The site to be bound on this arsenate reductase family protein from Aerococcus poses an awkward chemical problem. A helix ends in alanines and runs into a glycine, leaving little side chain to grip, and the surroundings are largely polar or charged, with both ends of the chain close by. A binder, here a nanobody, has to fit that surface while compensating the polar groups it takes away from water.

The target sequence is: MLNALDLYGLKKCSTCQKVSKQLEAAGYDINWIDIRQTPPQAELIRAAVDQVWPDVKKLFNSSGQAYRQSGLKDKIPDMSKEDIVTTLAEDGMLIKRPFLSDGDHVSVGSREQALAQWLDQ

The starting nanobody is: QVQLQESGGGLVQAGGSLRLSCAASGSTSSIYSMGWYRQAPGKEREFVAAINIKGNIAYRDSVKGRFTISRDNAKNTVYLQMNSLKPEDTAVYYCAAITRTENRRSKYWGQGTQVTVSS

Co-folded model of the target and the binder:
Amino acid sequence: MLNALDLYGLKKCSTCQKVSKQLEAAGYDINWIDIRQTPPQAELIRAAVDQVWPDVKKLFNSSGQAYRQSGLKDKIPDMSKEDIVTTLAEDGMLIKRPFLSDGDHVSVGSREQALAQWLDQ
Amino acid sequence: QVQLQESGGGLVQAGGSLRLSCAASGSTSSIYSMGWYRQAPGKEREFVAAINIKGNIAYRDSVKGRFTISRDNAKNTVYLQMNSLKPEDTAVYYCAAITRTENRRSKYWGQGTQVTVSS
Repeated sequence: MLNALDLYGLKKCSTCQKVSKQLEAAGYDINWIDIRQTPPQAELIRAAVDQVWPDVKKLFNSSGQAYRQSGLKDKIPDMSKEDIVTTLAEDGMLIKRPFLSDGDHVSVGSREQALAQWLDQ
Repeated sequence: QVQLQESGGGLVQAGGSLRLSCAASGSTSSIYSMGWYRQAPGKEREFVAAINIKGNIAYRDSVKGRFTISRDNAKNTVYLQMNSLKPEDTAVYYCAAITRTENRRSKYWGQGTQVTVSS
């Protein structure tokens, strides 16, 4: 879809709703993808890892139940890029929401720096 | 092509109000969304508010409840009513228009209008 962004998130997530409305107001069509059922593919997650490396904690939904129950806080410093990619691809509830992609580019979270690539283009 | 002309900037005391206007001209039939951005000295340009032709509206969190964007479709004009202004709102305010044609999304910028909020 031209001008479309894939938004991996949850419809009940208020941050995802806010970001979706902001991008729609700025002229995008939002394709919602339930991140529980369909996490981003590994190549998109890898792009996100490369973008923030070595600060990969930014990709994790650290306030989420899945993260708190995972023990990942203590493991992340020792994980390779491939370990991070595999971990996030296997459980979308570990990924900070929303995860946005146009197929080539990605952003994670709702901070203005993360969203600038969409809004300034 | 689309041309954008902002007006309504100026100097105002904290707590005051200003109303910005942005008139679009040229190939306006392809405009899908219009909005406002701002840039303070030494900072990056930041999103403020936008409205699309479907009536979807978004605001930056720090201005929500104080600023109101509206659109006059007949005039291809967007407005930003800025109330309860703070010194932190001091910036050059830019109008932007998003056009959509075929497979392309294009963004057009106005020249900017200065808003200065004194304490």

Every structure and effect on binding described here comes from computational prediction, not from a laboratory test. Each variant is made from the incumbent, the best design so far, and is compared with it.

We begin with A50G, in CDR2, where the binder's Ala50 rests against Ala25 in the target helix. With A50G in place, the binder is predicted to fall far short of the starting design, and no reliable bound pose emerges. Glycine removes the methyl group and frees the backbone, so either lost packing or added flexibility could be responsible.

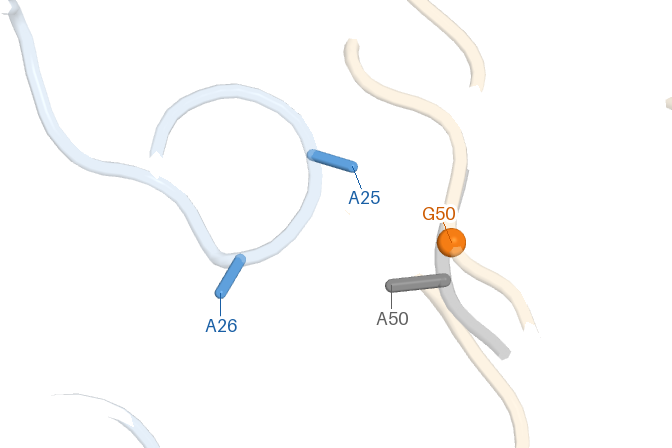
A50G is shown beside target Ala25 and Ala26, with the old side chain in gray, the new residue in orange and the target residues in blue. The close-ups each come from a single predicted structure, whose polar contacts are dashed; the description keeps to bonds found in a majority of the models.

N52I changes another CDR2 residue, Asn52, which lies against target Ala25 and hydrogen bonds to the backbone of target Glu24. With this mutation, predicted affinity falls. Isoleucine touches both target residues but cannot make the hydrogen bond, and binder Arg105 also loses its bond to the backbone of target Ala26. Nonpolar contact seems a poor exchange for an amide that satisfies the end of the helix.

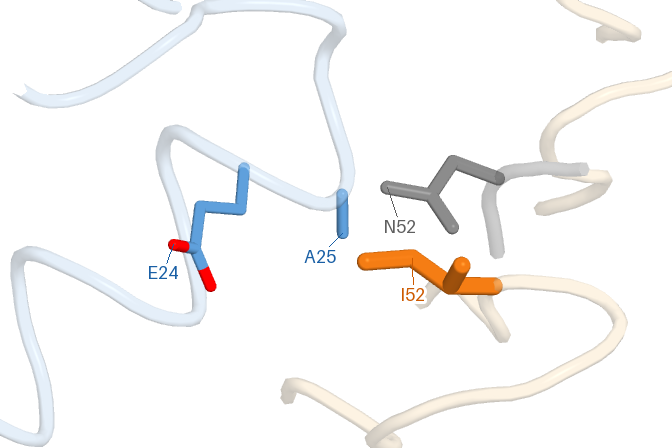
N52I is shown with target Glu24 and Ala25.

A50S/R105L alters the alanine facing target Ala25 together with Arg105 in CDR3. That arginine contacts target Asn3 and Tyr28, and hydrogen bonds to Tyr28 and to the backbones of target Ala26 and Gln121. Relative to the incumbent, the pair greatly weakens the modelled association, leaving no trustworthy pose. A hydroxyl in a nonpolar contact could be costly, as could losing the arginine's hydrogen bonds, and this variant cannot separate the two.

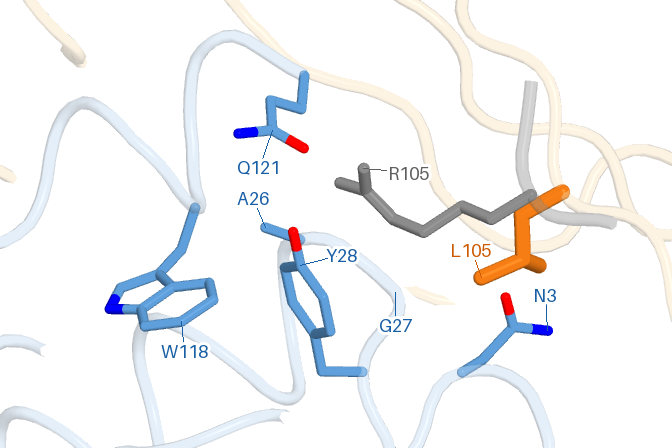
R105L is shown among target Asn3, Ala26, Tyr28 and Gln121.

A50M puts a long, flexible side chain where the binder's alanine meets target Ala25. I'd call it a winner for predicted binding, and it becomes the incumbent. Met50 keeps the Ala25 contact, while binder Tyr37, Arg60 and Arg100 gain packing against target Asp120, Glu112 and Gly27, respectively. The benefit may therefore come from a resettling of the whole interface as much as from the methionine's own surface.

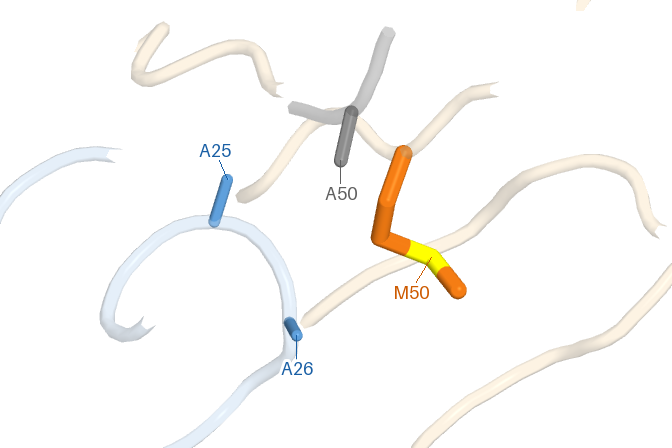
A50M is shown next to target Ala25 and Ala26.

R105I comes next. In this incumbent, binder Arg105 contacts target Asn3 and Tyr28, hydrogen bonds to Tyr28 and the Ala26 backbone, and pairs its main chain with that of target Met1. The prediction for R105I is a worse binder. Isoleucine lies against target Met1, Leu2 and Asn3, but those hydrogen bonds are gone, as is the main-chain bond from binder Asn103 to target Asn3. I infer that this position is better served by a polar group.

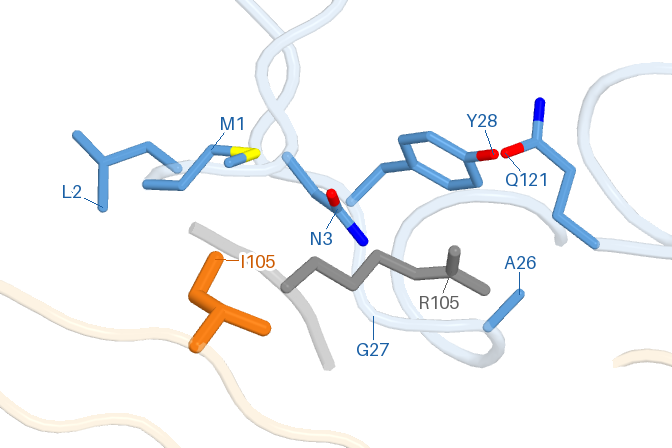
R105I is shown with target Met1 to Asn3, Ala26 to Tyr28, and Gln121.

R104S shortens the neighbouring CDR3 arginine, which only grazes target Met1, Leu2 and Asn3. With R104S in place, the binder is expected to underperform the incumbent. Serine still brushes Met1 and Asn3, and these marginal contacts do not explain the loss.

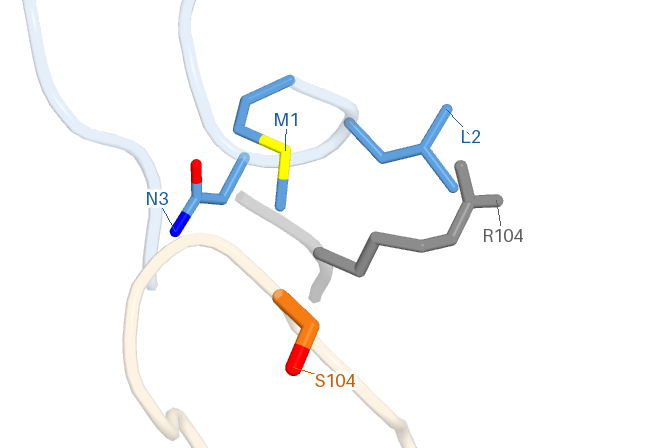
R104S is shown near target Met1, Leu2 and Asn3.

R100T replaces a CDR3 arginine that leans on target Gly27 and forms a salt bridge with target Asp29. Computed affinity holds about steady, and the incumbent stays. Threonine retains the Gly27 contact, and binder Ile98 picks up one with target Ala26. The salt bridge appears dispensable, perhaps because an exposed ion pair gains little over hydration, or because the new packing compensates.

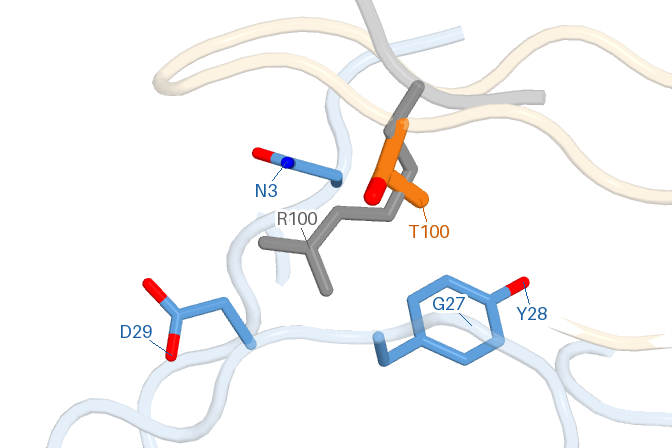
R100T is shown with target Asn3, Gly27, Tyr28 and Asp29.

Y32N/N56Y removes an aromatic ring from CDR1 and adds one to CDR2. Binder Tyr32 covers target Gly27, while binder Asn56 hydrogen bonds to target Glu24 and touches Ala25. Relative to the incumbent, the predicted association is much weaker, with no dependable pose. Uncovering the glycine or crowding the helix could each do this, so neither mutation can take the blame alone.

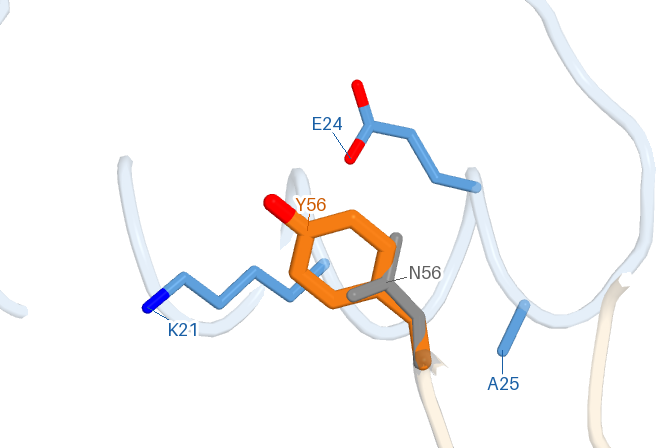
N56Y is shown beside target Lys21, Glu24 and Ala25.

A58F enlarges a CDR2 alanine that sits against Gln22 in the target helix. I'd call it a loser for predicted binding. The ring reaches target Lys18, Lys21 and Gln22, and some contacts form elsewhere, including a salt bridge from binder Asp61 to Lys18. However, the binder's framework Phe47 loses its hold on target Leu119 and Asp120, and binder Asn56 leaves target Ala25. The extra bulk probably shifts the nanobody at the expense of more useful contacts.

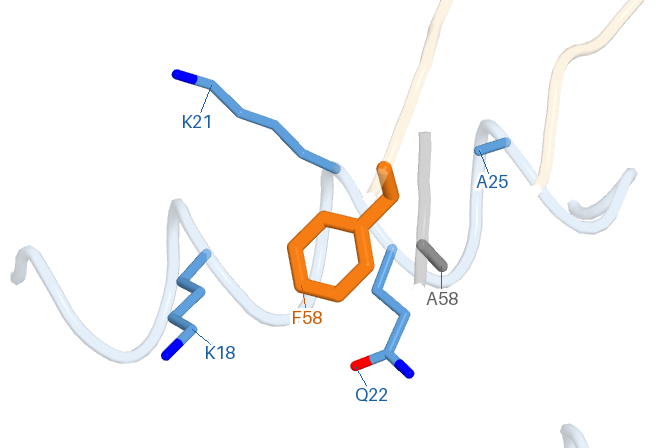
A58F is shown along target Lys18, Lys21, Gln22 and Ala25.

N103V/R104Q changes adjacent CDR3 residues: Asn103 shares a main-chain hydrogen bond with target Asn3, and Arg104 skims the target's N-terminus. The result is a worse predicted binder. Both new residues make only glancing contact with target Leu2 and Asn3, and the hydrogen bond disappears. Valine has the backbone atoms to make that bond, so I suspect a change in loop shape, which either mutation might cause.

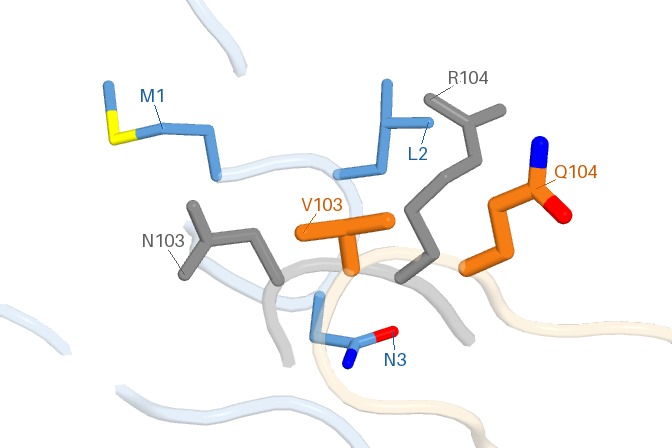
N103V/R104Q is shown with target Met1, Leu2 and Asn3.

A58Q returns to the binder alanine facing target Gln22. With A58Q in place, the binder is predicted to underperform the incumbent by a wide margin. There is no convincing pose to inspect. Taken with the phenylalanine result, this suggests limited room, with a possible further cost for burying an amide without a partner.

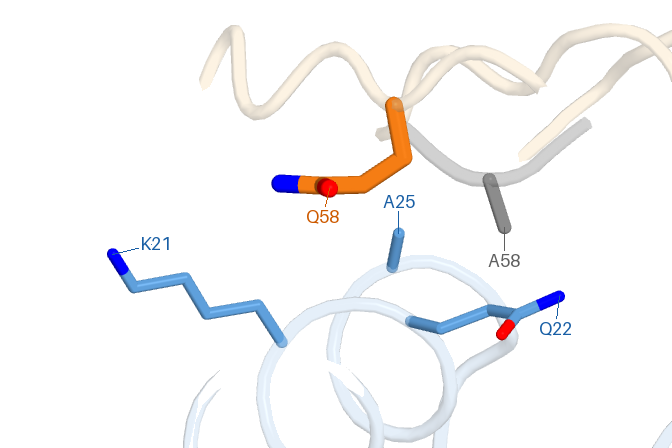
A58Q is shown beside target Lys21, Gln22 and Ala25.

R105Q puts a shorter, neutral amide in place of the CDR3 arginine that engages target Met1, Asn3, Ala26 and Tyr28. Predicted affinity rises, and the incumbent now carries A50M/R105Q. Gln105 hydrogen bonds to the backbone of target Gly27. Binder Phe47, Met50 and Asn56 gain contact with target Asp120, Ala26 and Lys21, respectively, although several CDR3 contacts lapse. Glutamine may let the nanobody seat better while still offering the hydrogen bonding that isoleucine lacks.

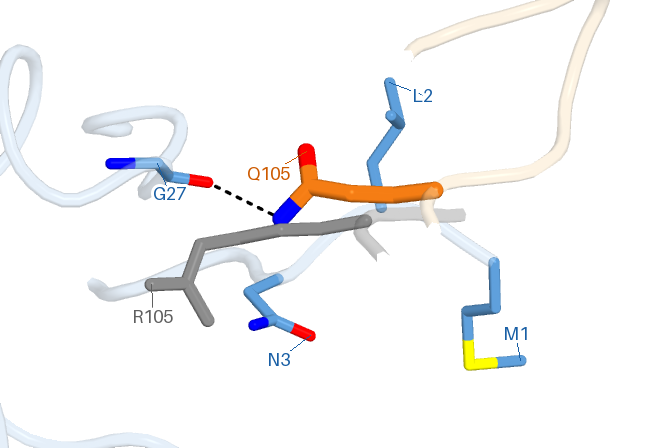
R105Q is shown with target Met1, Leu2, Asn3 and Gly27.

M50A/I98V trims two binder side chains: Met50, which lies on target Ala25 and Ala26, and Ile98 in CDR3, which scarcely reaches target Ala26 and Gly27. Relative to the incumbent, the pair strengthens the modelled association, and both are carried forward. The restored Ala50 touches both target alanines, and Val98 settles against Gly27. Binder Arg100 gains a bond to the backbone of target Tyr28, while binder Tyr37 loses its bond to target Leu119 and binder Arg60 its salt bridge to target Glu112. Since methionine beats alanine in the earlier background, it is tempting to credit valine, but it is not tested alone.

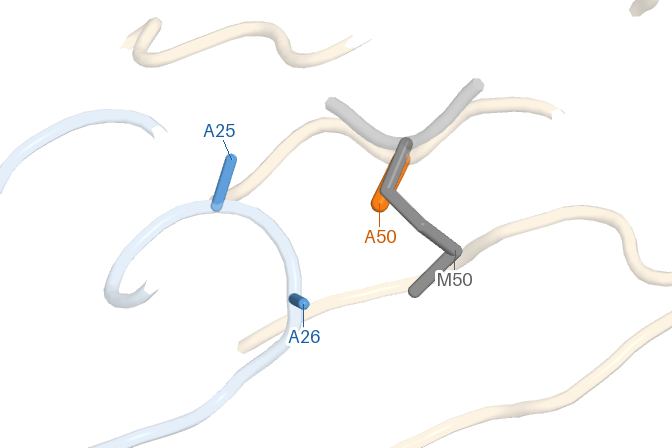
M50A is shown against target Ala25 and Ala26.

N52H/Q105N changes two binder amides. Asn52 bonds to the backbone of target Glu24 and touches Ala25, while Gln105 bonds to the backbones of target Met1 and Gly27 and touches Leu2 and Asn3. I'd call this a heavy loser for predicted binding. His52 meets Glu24 without the hydrogen bond, and Asn105 bonds instead to target Asp29. Binder Arg100 also trades its bonds to the target's Gly27 and Tyr28 backbone for a salt bridge with Asp29. Losing backbone recognition is a plausible cause, though this pair alone cannot say which mutation matters.

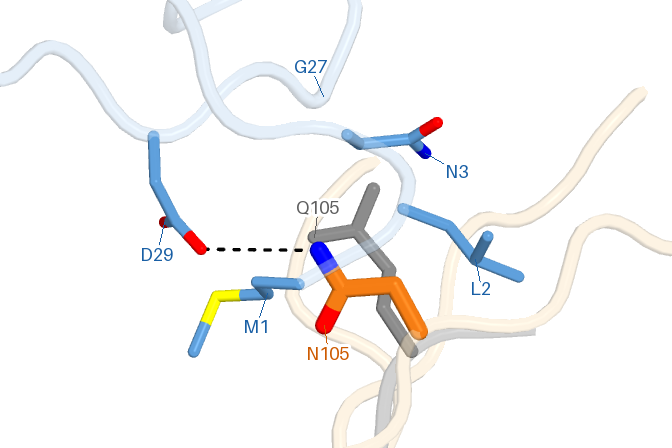
Q105N is shown among target Met1, Leu2, Asn3, Gly27 and Asp29.

S33R replaces the CDR1 serine that hydrogen bonds to the backbone of target Ala25. The prediction is a far worse binder, with no well-defined pose. A serine can make that bond only at close range, so there is probably no space for an arginine.

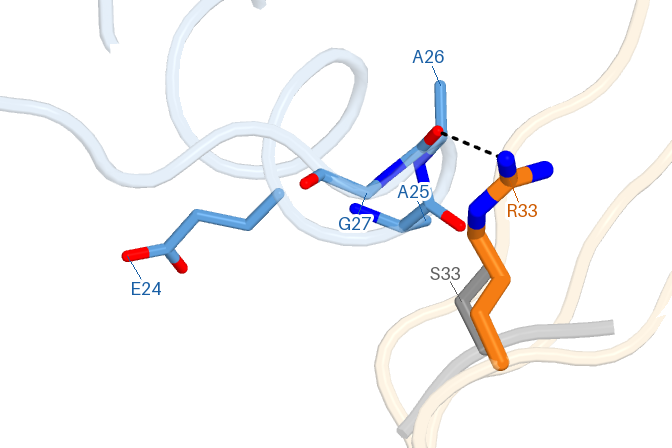
S33R is shown with target Glu24 through Gly27.

A58N tries a shorter amide at the binder alanine against target Gln22. With A58N in place, the binder is expected to trail the incumbent badly, and it cannot be placed on the target with confidence. Both amides thus fare worse here than the larger phenylalanine, albeit in differing backgrounds, which suggests that polarity matters as well as size.

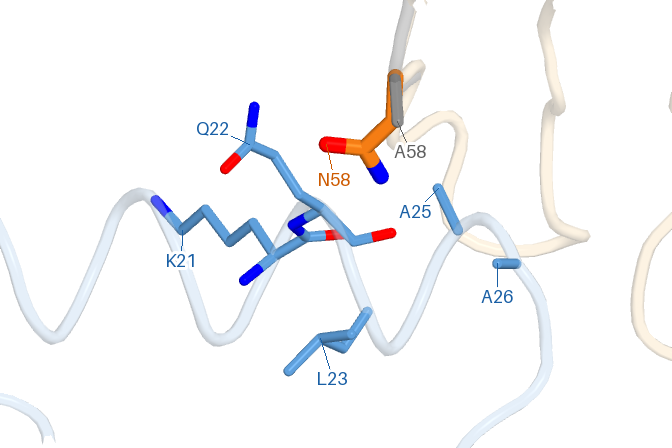
A58N is shown near target Lys21, Gln22, Leu23, Ala25 and Ala26.

I51L swaps isomers at a CDR2 position that has only slight contact with target Ala25. Predicted affinity is essentially unchanged, and the incumbent is kept. Leucine is just as peripheral, as one would expect if this side chain mainly serves the nanobody's own fold.

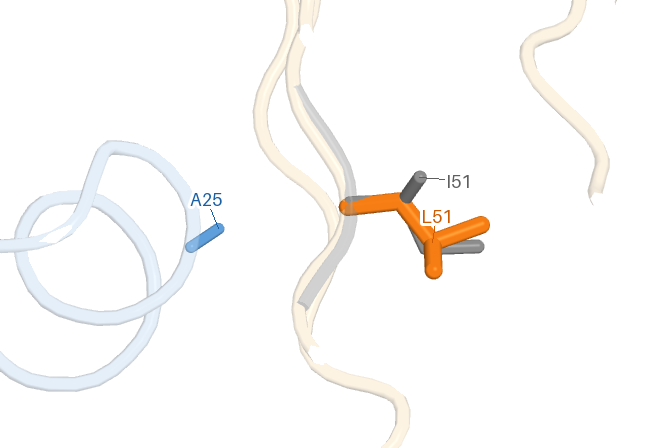
I51L is shown with target Ala25.

Q105N is now made alone, shortening the binder glutamine that contacts target Met1, Leu2, Asn3 and Gly27. Relative to the incumbent, it leaves the computed association about the same and is not adopted. Asn105 hydrogen bonds to target Asp29, and binder Val98 gains contact with target Leu2, so one polar partner can apparently stand in for another. This also points to the histidine as the main liability in N52H/Q105N.

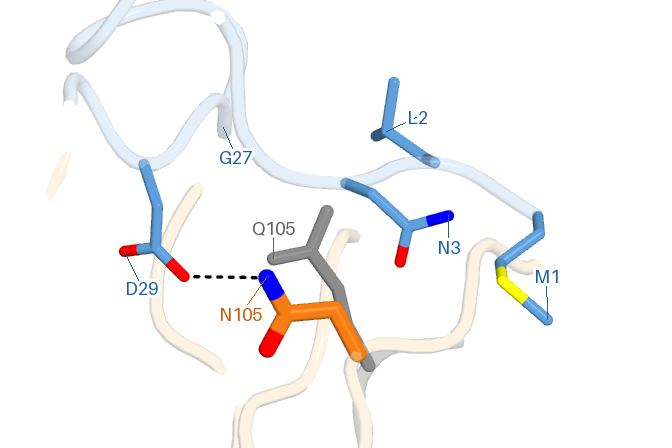
Q105N is shown beside target Met1 to Asn3, Gly27 and Asp29.

N52F/I57W introduces two aromatics into CDR2, replacing Asn52, with its bond to the target's Glu24 backbone, and Ile57, which hardly meets target Ala25. I'd call it a severe loser for predicted binding, with no credible pose. Phenylalanine cannot supply the hydrogen bond, which fits the other results at position 52, but the tryptophan may contribute too.

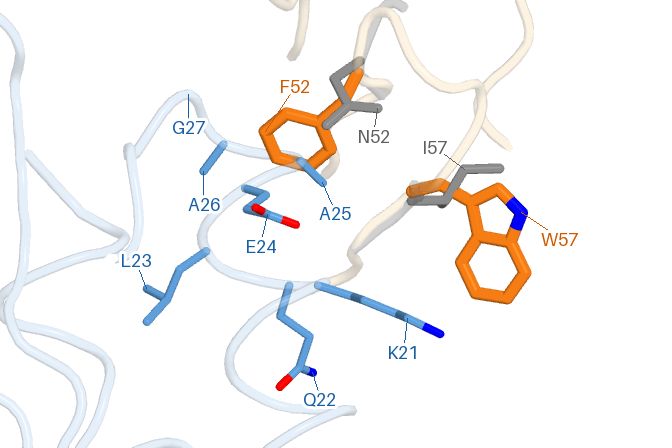
N52F/I57W is shown along target Lys21 through Gly27.

The best design overall is the one produced by M50A/I98V. Because position 50 has returned to alanine, it differs from the start only by I98V/R105Q. It is predicted to bind far better than the starting nanobody, and its interface is modelled with confidence.

Its sequence is: QVQLQESGGGLVQAGGSLRLSCAASGSTSSIYSMGWYRQAPGKEREFVAAINIKGNIAYRDSVKGRFTISRDNAKNTVYLQMNSLKPEDTAVYYCAAVTRTENRQSKYWGQGTQVTVSS

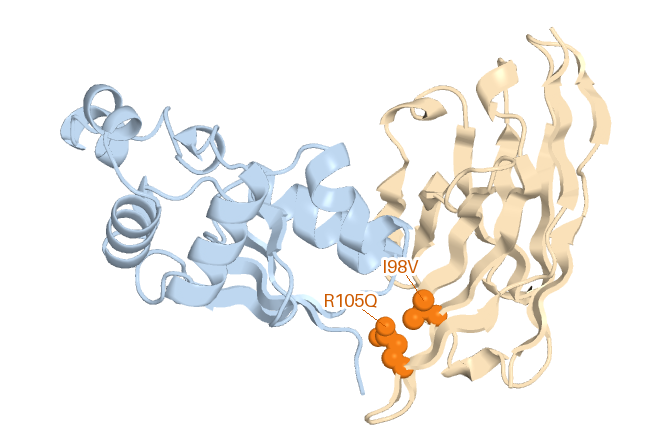
The whole final complex is shown with the target in pale blue, the binder in pale orange and the side chains of I98V/R105Q as orange spheres.

What the predictions favor against this target is a close fit around its Glu24 to Tyr28 segment, with hydrogen bonds directed at the backbone. On the binder, that means short polar side chains at Ser33 and Asn52, a nonpolar one at position 50, where alanine and methionine both serve, and a small one at Ala58. Binder Tyr32 and Val98 cover target Gly27, and the framework's Tyr37 and Phe47 rest on the target's C-terminal end, though their individual contributions are untested. In CDR3, position 105 does best with a neutral amide, Asn103 and Arg104 are worth keeping, and position 100 can do without its charge.

The predictions argue against glycine at binder position 50, arginine at 33, bulky or amide side chains at 58, a hydrophobic residue at 105, and any replacement at 52 that gives up the bond to the target backbone. On this surface, a side chain that touches more of the target is no bargain if it costs the snug fit and hydrogen bonds around it.